Designing a nanobody against a Dyadobacter HNH endonuclease motif protein

The target is an HNH endonuclease signature motif containing protein from Dyadobacter, possibly a single domain of it: MRRKQQSSLATRTKTEILKIRNCRLWRNHVRVQQLIDFPWCQKCYERAKLTPAQEVDHIIPLEEGGEAFDPKNLKSLCKRCHVIKSAEEARNRAKKKNKLNRTITLHQH

The starting binder is a nanobody, numbered sequentially along its chain: QVQLVESGGGLVQAGGSLRLSCAASGFIFGKNILYWYRQAPGKEREWVAAISGGDGSTEYADSVKGRFTISRDNAKNTVYLQMNSLKPEDTAVYYCYVRTRKQYWGQGTQVTVSA

In silico complex, binder last:
């Protein structure tokens, strides 16, 4: 649990994201169709490697307000590439919060 | 062979309504996801709504939720966008879109909402 030092620009809560991922249009149609249309990991494909996709990733993350159901905001990834991308996004969000907290702490003297 | 043709655009006063149609041919309409997009002058094309041909699931962009309704008529191989409570910011060319192994766009229909 963190002290409230965050920006007012937070775009979606965890509850909102879970609601999106559990809805029928996503689970049964949009996600499924993305994997049919792009069955290979698009990140590995950039490296001339054919790896089966297993996950559908939002190019602009749902946490950052990216469109959930717009196929132009979707990318097919293998599990490894999806994990790497998700971890990088989580680290970047954490770095922003830690810098803000450190700045506020230094000014509290 | 896939062809999408939009119709029903026009000029309407704010608060008014329009119904757009998109007639599709050259594919089996029943399983495809059909989308509406719009593009205002000088802006990127943005997603508006989607409907699944499978179970009829729908979703909407936040800017239109509660005002627009997407529906389909399988017998006519046609998708509709009912637009109510129109605002000047809804002014755009509206495109119907389907993605199979290829991406297919209609020619678009102009919607203009006057203050």
């Amino acid at each position: 649990m963190r002290r409230k030092q965050q920006s007012s620009l937070a775009t979606r809560t965890k509850t909102e994201i879970l609601k999106i991922r559990n809805c029928r249009l996503w689970r049964n149609h949009v996600r499924v169709q993305q994997l049919i249309d792009f069955p290979w990991c698009q990140k590995c494909y950039e490296r001339a490697k054919l790896t089966p996709a297993q996950e559908v990733d939002h190019i602009i993350p749902l946490e950052e307000g990216g469109e959930a159901f717009d196929p132009k905001n979707l990318k097919s990834l293998c599990k490894r590439c999806h994990v790497i991308k998700s971890a990088e996004e989580a680290r970047n969000r954490a770095k922003k919060k830690n810098k803000l907290n450190r700045t506020i702490t230094l000014h509290q003297h | 062979q896939v062809q999408l043709v939009e119709s029903g655009g026009g000029l309407v006063q704010a608060g008014g309504s329009l119904r757009l149609s998109c007639a599709a041919s050259g594919f089996i309409f029943g399983k495809n996801i059909l989308y509406w997009y719009r593009q205002a002058p000088g802006k990127e094309r943005e997603w508006v709504a989607a409907i699944s041909g499978g179970d009829g699931s729908t979703e909407y962009a936040d800017s239109v939720k509660g005002r627009f309704t997407i529906s389909r008529d399988n017998a006519k191989n046609t998708v509709y966008l009912q637009m109510n409570s129109l605002k000047p910011e809804d002014t755009a060319v509206y495109y119907c879109y389907v993605r199979t192994r290829k991406q297919y766009w209609g020619q678009g229909t102009q919607v203009t909402v006057s203050a």

All structures and binding outcomes here are computed predictions, and none has been tested by experiment.

If the binder carried Ile33Thr, Ser57Tyr and Tyr97Ile, would it bind the target more strongly?

Prediction: No, binding would weaken sharply. In the starting binder, Ile33 in CDR1 rests against the target's His29 and Val30, Ser57 in CDR2 meets its Leu25, and Tyr97 in CDR3 grazes its Pro71. The mutant has no reliable modelled placement, so the responsible mutation cannot be identified. The starting design remains the running best.

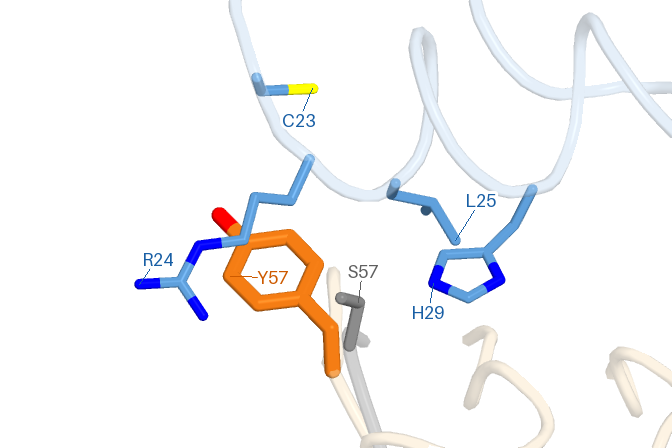
Ser57Tyr near the target's Cys23, Arg24, Leu25 and His29, with the old side chain gray, the new one orange and target residues blue. These views use one predicted model apiece and draw its polar contacts as dashes; the discussion ignores those that don't recur across predictions.

Tell me whether Gly54Asn and Arg99Tyr affect how the binder binds the target.

Prediction: They seem to, and binding weakens greatly. Gly54 in CDR2 only brushes the target's His29, while Arg99 in CDR3 hydrogen-bonds to the target's Gln34, forms a salt bridge with Asp37 and touches Phe38. Tyrosine cannot make that salt bridge, but with no dependable pose, neither mutation can be singled out.

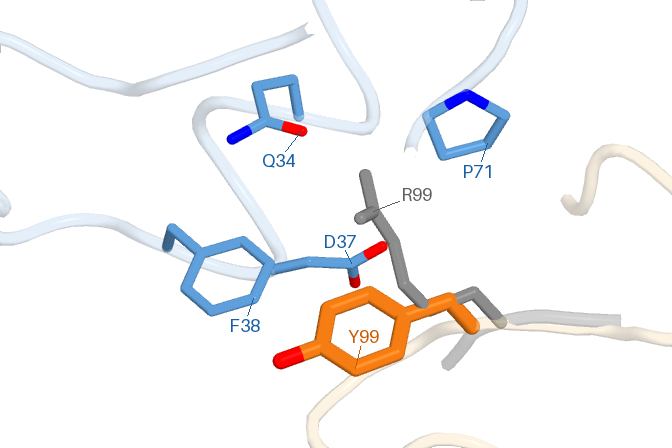
Arg99Tyr near the target's Gln34, Asp37, Phe38 and Pro71.

Is Gln103Asp a gain-of-affinity mutation?

Prediction: Yes, affinity improves. Gln103 in CDR3 hardly reaches the target's Lys72, whereas the negatively charged aspartate forms a salt bridge with it. This apparently outweighs changes at the binder's Arg99, which loses its bonds to the target's Gln34 and Asp37 and sits near the like-charged Lys72. This design becomes the running best.

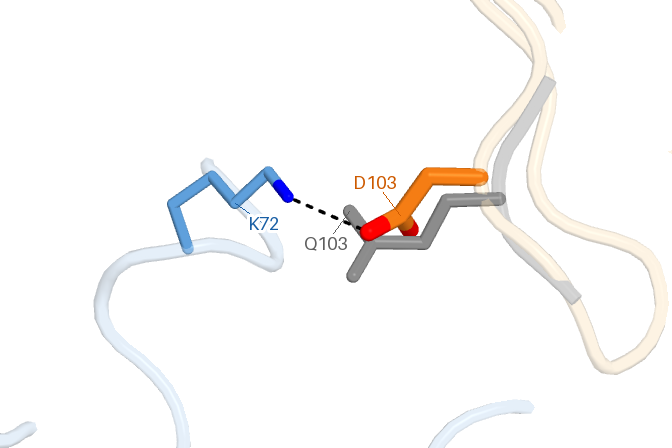
Gln103Asp beside the target's Lys72.

Would adding Glu59Lys strengthen binding?

Prediction: No, it would weaken it considerably. Glu59 in CDR2 lies against the target's Leu25 and Phe69. Lysine keeps both contacts and adds Cys23, but the binder shifts on the target. The reversed charge may be responsible, though the contacts alone do not explain the loss.

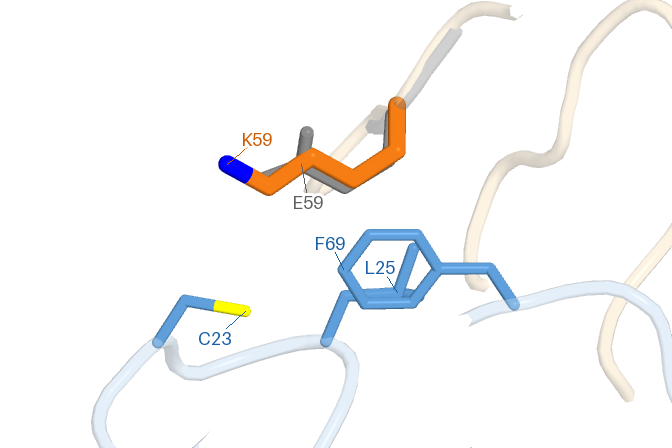
Glu59Lys with the target's Cys23, Leu25 and Phe69.

Does Asn32Arg affect how the binder binds?

Prediction: It doesn't appear to. Asn32 in CDR1 has no stable partner, and arginine reaches a salt bridge with the target's Asp37. The binder's Arg99 trades its Asp37 contact and its closeness to Lys72 for a hydrogen bond to the target's Pro71 backbone, while the binder's Ser52 loses its hydrogen bond to His29. Gains and losses seem to cancel, and the mutation is not kept.

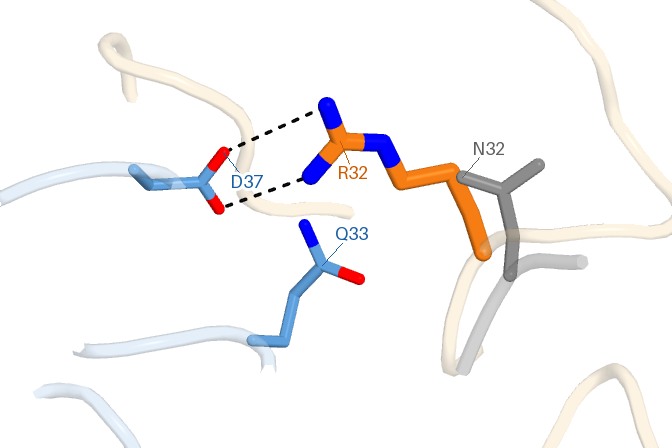
Asn32Arg with the target's Gln33 and Asp37.

Does Arg99Phe bring a gain in affinity?

Prediction: No, it reduces affinity. Phenylalanine touches the target's Asp37 and Phe38, as arginine does, and removes the positive charge near the target's Lys72. The binder's Glu59 also gains a contact with the target's Cys23. These changes look harmless, so they leave the decline unexplained.

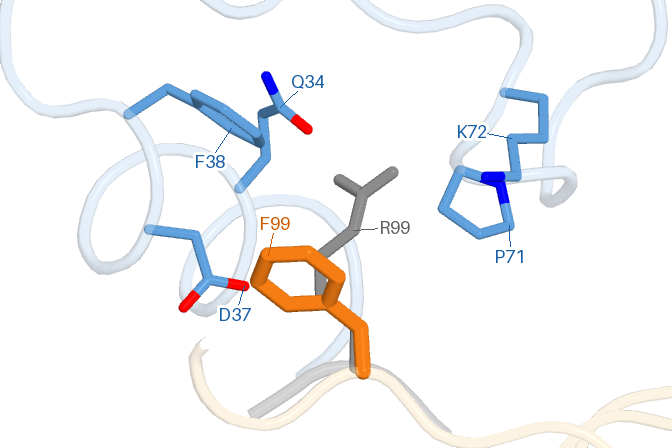
Arg99Phe among the target's Gln34, Asp37, Phe38, Pro71 and Lys72.

If the binder carried Asn32Arg, Ile33Val and Arg99Tyr together, would binding get stronger?

Prediction: Yes, it would. Arg32 forms a salt bridge with the target's Asp37 and leans on its Gln33. Val33 keeps isoleucine's contacts with the target's His29 and Val30, adds Leu25 and Gln33, and hydrogen-bonds to Gln33 through its own backbone. Tyr99 covers Asp37 and Phe38 without placing a charge near Lys72.

Asn32Arg alone was neutral, so the gain may depend on the combination, with position 32 supplying the positive charge for Asp37 that position 99 gives up. All three mutations enter the running best.

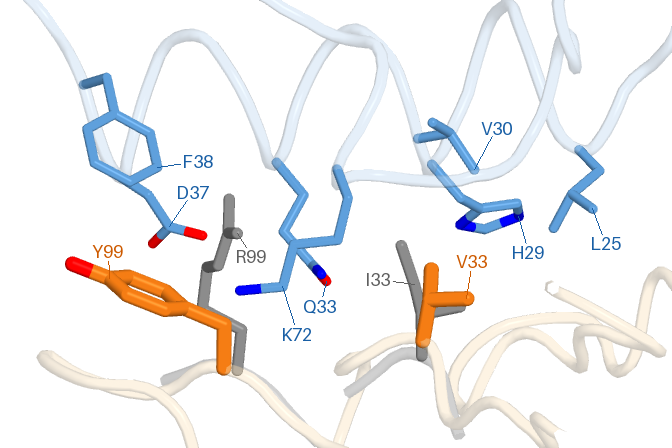
Ile33Val and Arg99Tyr with the target's Leu25, His29, Val30, Gln33, Asp37, Phe38 and Lys72.

Tell me whether Arg32Asn and Thr58Trp change binding.

Prediction: They seem to, and binding weakens. Asn32 loses arginine's hold on the target's Asp37 and Gln33, and the binder's Val33 lets go of Val30 and Gln33. In CDR2, Trp58 only skims the target's Leu25, as threonine does, while Ser57 gains a contact with its Arg24. The loosened CDR1 is the likelier cause, although the mutations are not separated.

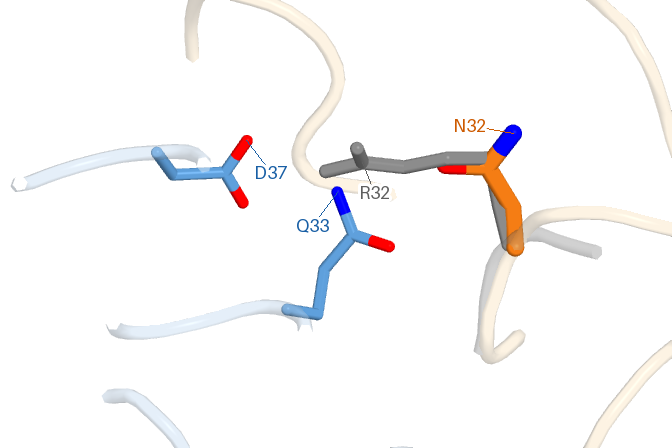
Arg32Asn with the target's Gln33 and Asp37.

Are Leu34Met and Gly53Pro a gain-of-affinity pair?

Prediction: Yes, affinity improves. Position 34 in CDR1 makes no lasting target contact with either side chain. In CDR2, proline rests against the target's His29 where glycine had no steady partner, and it may also stiffen the loop. The binder's Val33 loses its contact with the target's Val30. Proline is the more visible contributor, but methionine could act indirectly. Both join the running best.

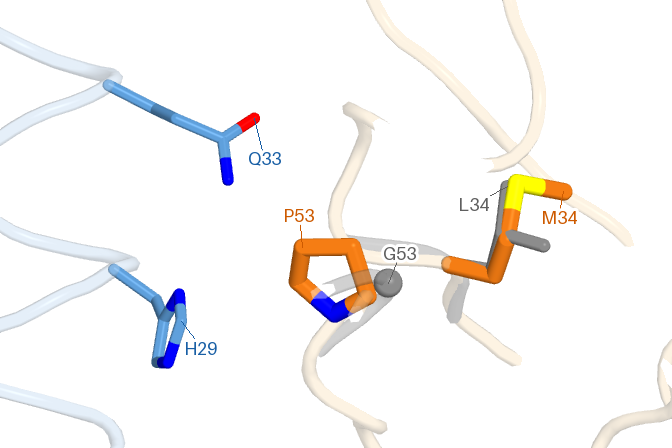
Gly53Pro and Leu34Met with the target's His29 and Gln33.

With Tyr35Phe, Ser57Leu and Asp103His, would the binder hold the target more tightly?

Prediction: No, binding would be much weaker. In the running best, Tyr35 in CDR1 meets the target's Pro71, Ser57 meets Leu25, and Asp103 pairs with Lys72. Histidine removes the negative charge behind that pairing, a plausible cost, but the mutant yields no trustworthy pose in which to check it.

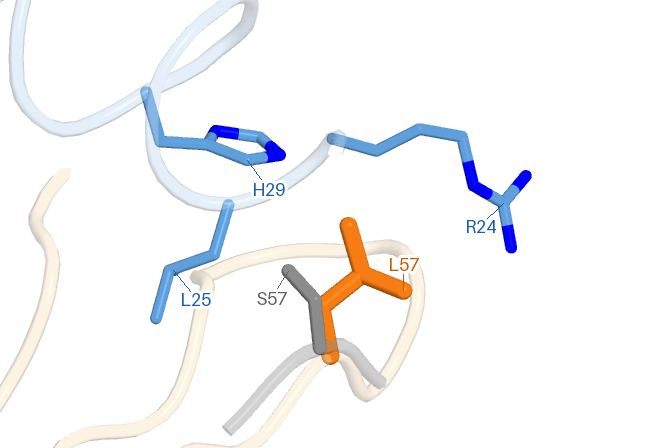
Ser57Leu near the target's Arg24, Leu25 and His29.

Do Ala50Val, Ser57Met and Tyr99Trp affect binding?

Prediction: They don't appear to. Ala50 in CDR2 grazes the target's Leu25, while valine reaches its Phe69. Met57 adds the target's Arg24 to the existing Leu25 contact, and Trp99 keeps Asp37 and Phe38. The binder's Tyr37 and Trp105 also pick up Pro71 and Lys72, respectively. The extra contact brings no predicted benefit, and the running best is unchanged.

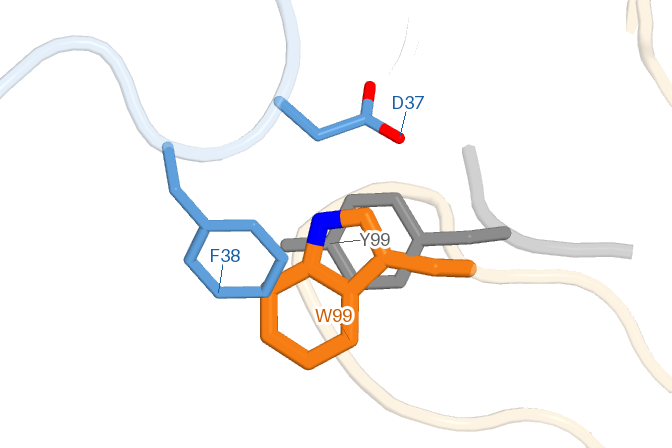
Tyr99Trp with the target's Asp37 and Phe38.

Is Tyr99Phe a gain-of-affinity mutation?

Prediction: No, affinity is essentially unchanged. Either ring lies against the target's Asp37 and Phe38, suggesting that the hydroxyl contributes little. Phenylalanine fared worse than arginine earlier, so its suitability may depend on the rest of the binder, which now includes Arg32. Tyrosine stays.

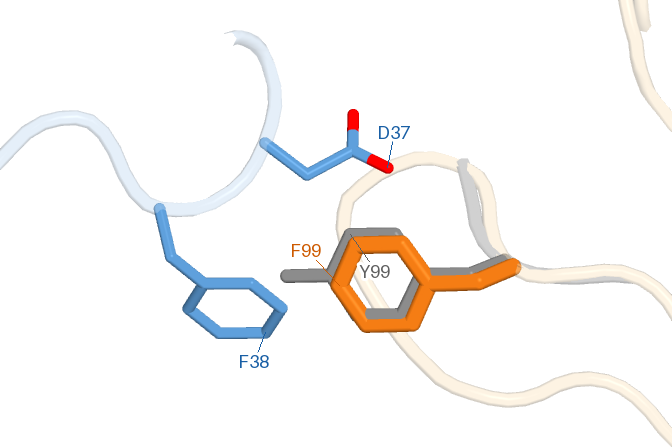
Tyr99Phe with the target's Asp37 and Phe38.

If the binder carried Arg32Lys, Thr58Leu and Tyr97Ile, would binding strengthen?

Prediction: No, it would fall steeply. Lys32 fails to keep the salt bridge to the target's Asp37, Ile97 loses tyrosine's contacts with Pro71 and Lys72, and Leu58 remains at the fringe of Leu25. The binder's Val33 releases the target's Gln33, and its Tyr37 releases Lys72. New contacts from the binder's Ser57 to Arg24 and Tyr99 to Pro71 apparently cannot compensate.

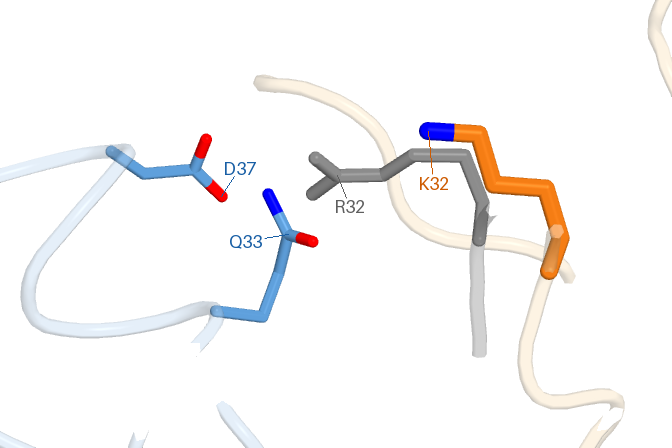
Arg32Lys with the target's Gln33 and Asp37.

Tell me whether Tyr35Arg, Ile51Val and Tyr97Arg alter binding.

Prediction: They seem to, and binding weakens drastically. Both tyrosines lie against the target's Pro71, with Tyr97 also touching Lys72, while Ile51 in CDR2 scarcely meets Leu25. Two arginines would replace flat rings with positive charges near a lysine. That could be unfavorable, but no convincing pose emerges to confirm it.

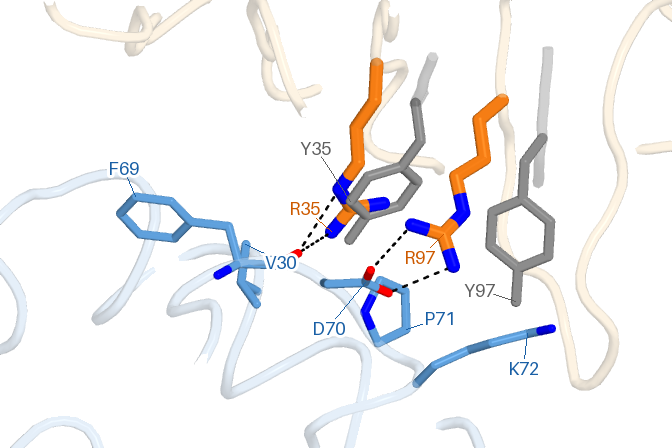
Tyr97Arg and Tyr35Arg near the target's Val30, Phe69, Asp70, Pro71 and Lys72.

Does Val33Ala raise affinity?

Prediction: No, it lowers affinity. Alanine preserves the backbone hydrogen bond to the target's Gln33 but loses valine's close fit against His29 and Gln33. The binder's Tyr97 also slips off the target's Lys72. A lone methyl group seems too small to fill this spot.

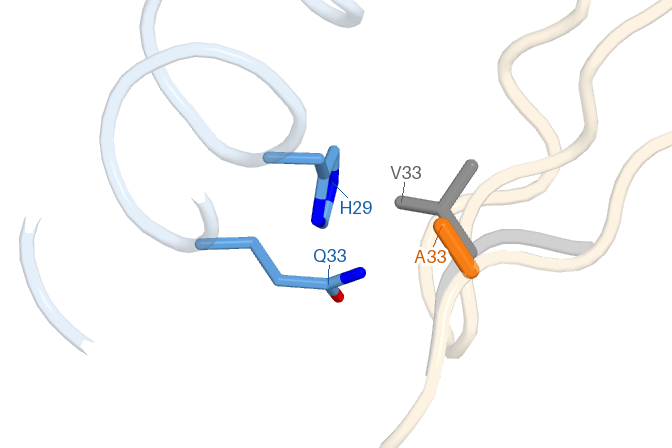
Val33Ala with the target's His29 and Gln33.

Would Arg32Lys with Asp55Leu make binding stronger?

Prediction: No, it would become far weaker. Asp55 in CDR2 touches the target's Arg24 and His29 and hydrogen-bonds to both, with the Arg24 bond involving backbone. Nonpolar leucine keeps none of this. Lys32 loses the target's Asp37 and only brushes its Gln33, from which the binder's Val33 also detaches. Either mutation could account for much of the loss.

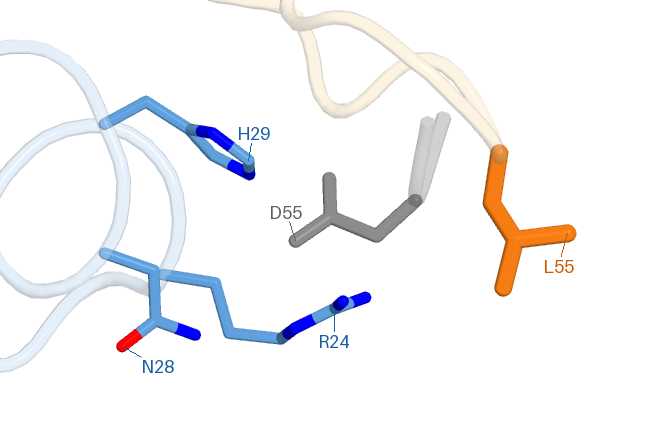
Asp55Leu near the target's Arg24, Asn28 and His29.

Does Tyr35Ile affect how the binder binds?

Prediction: It seems to, and binding weakens. Isoleucine still touches the target's Pro71, and the binder's Ser57 gains Arg24, but its Tyr37 and Tyr97 both lose contact with Lys72. The ring at position 35 may help position these other tyrosines.

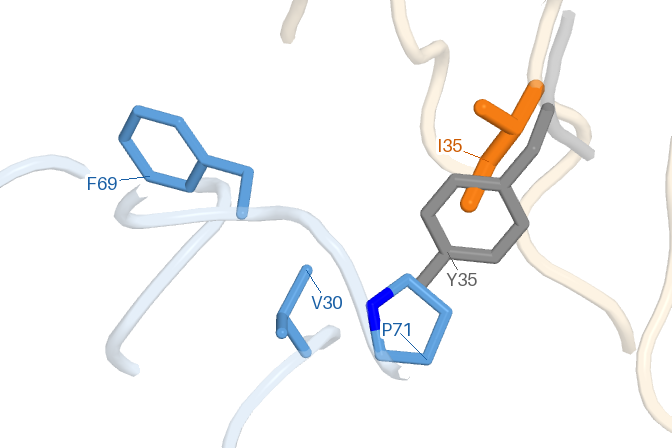
Tyr35Ile with the target's Val30, Phe69 and Pro71.

Is Arg32Lys with Tyr97Asp a gain-of-affinity combination?

Prediction: No, it greatly reduces affinity. Lys32 keeps the salt bridge to the target's Asp37 this time, but Asp97 loses Pro71 and hardly reaches Lys72, despite their opposite charges. The binder's Tyr99 trades Asp37 for Pro71, and its Arg101 and Trp105 gain Phe38 and Lys72, respectively. Losing the ring at 97 is the likelier cause, though lysine may contribute.

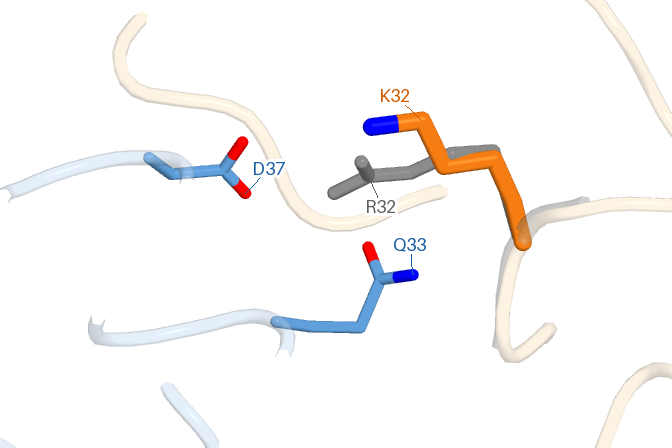
Arg32Lys with the target's Gln33 and Asp37.

The best design overall carries Asn32Arg, Ile33Val, Leu34Met, Gly53Pro, Arg99Tyr and Gln103Asp. It has a confidently modelled interface and is predicted to bind far better than the start.

Its sequence is: QVQLVESGGGLVQAGGSLRLSCAASGFIFGKRVMYWYRQAPGKEREWVAAISPGDGSTEYADSVKGRFTISRDNAKNTVYLQMNSLKPEDTAVYYCYVYTRKDYWGQGTQVTVSA

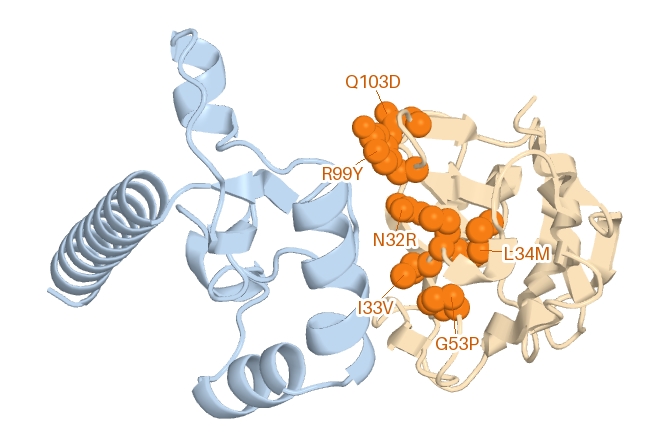
The whole final complex, with the target pale blue, the binder pale orange and side chains that differ from the start as orange spheres.

What does this target want from a binder?

The predictions favor opposite charges for the target's Lys72 and Asp37, supplied by the binder's Asp103 and Arg32. Asp103 helps as a single mutation, whereas Arg32 features in a gain only alongside Val33 and Tyr99. Every design with Lys32 fares much worse, though each carries other mutations too.

Along the helical stretch containing the target's Arg24, His29 and Gln33, they favor a compact branched side chain at binder position 33, proline at 53 (introduced with Met34) and hydrogen-bonding aspartate at 55. Around the target's Pro71 and Lys72, they favor tyrosines at 35 and 97. With Arg32 and Val33 present, position 99 tolerates tyrosine, phenylalanine and, in one combination, tryptophan against Asp37 and Phe38. The framework's Tyr37 and Trp47, never varied, cover the target's loop from Glu67 to Lys72, with Tyr37 hydrogen-bonding to Asp70.

The predictions argue against alanine at 33, lysine in place of Glu59, and nonaromatic replacements at 35 or 97. Designs with extra bulk at 50, 57 or 58 show no predicted gain, even when they add contacts.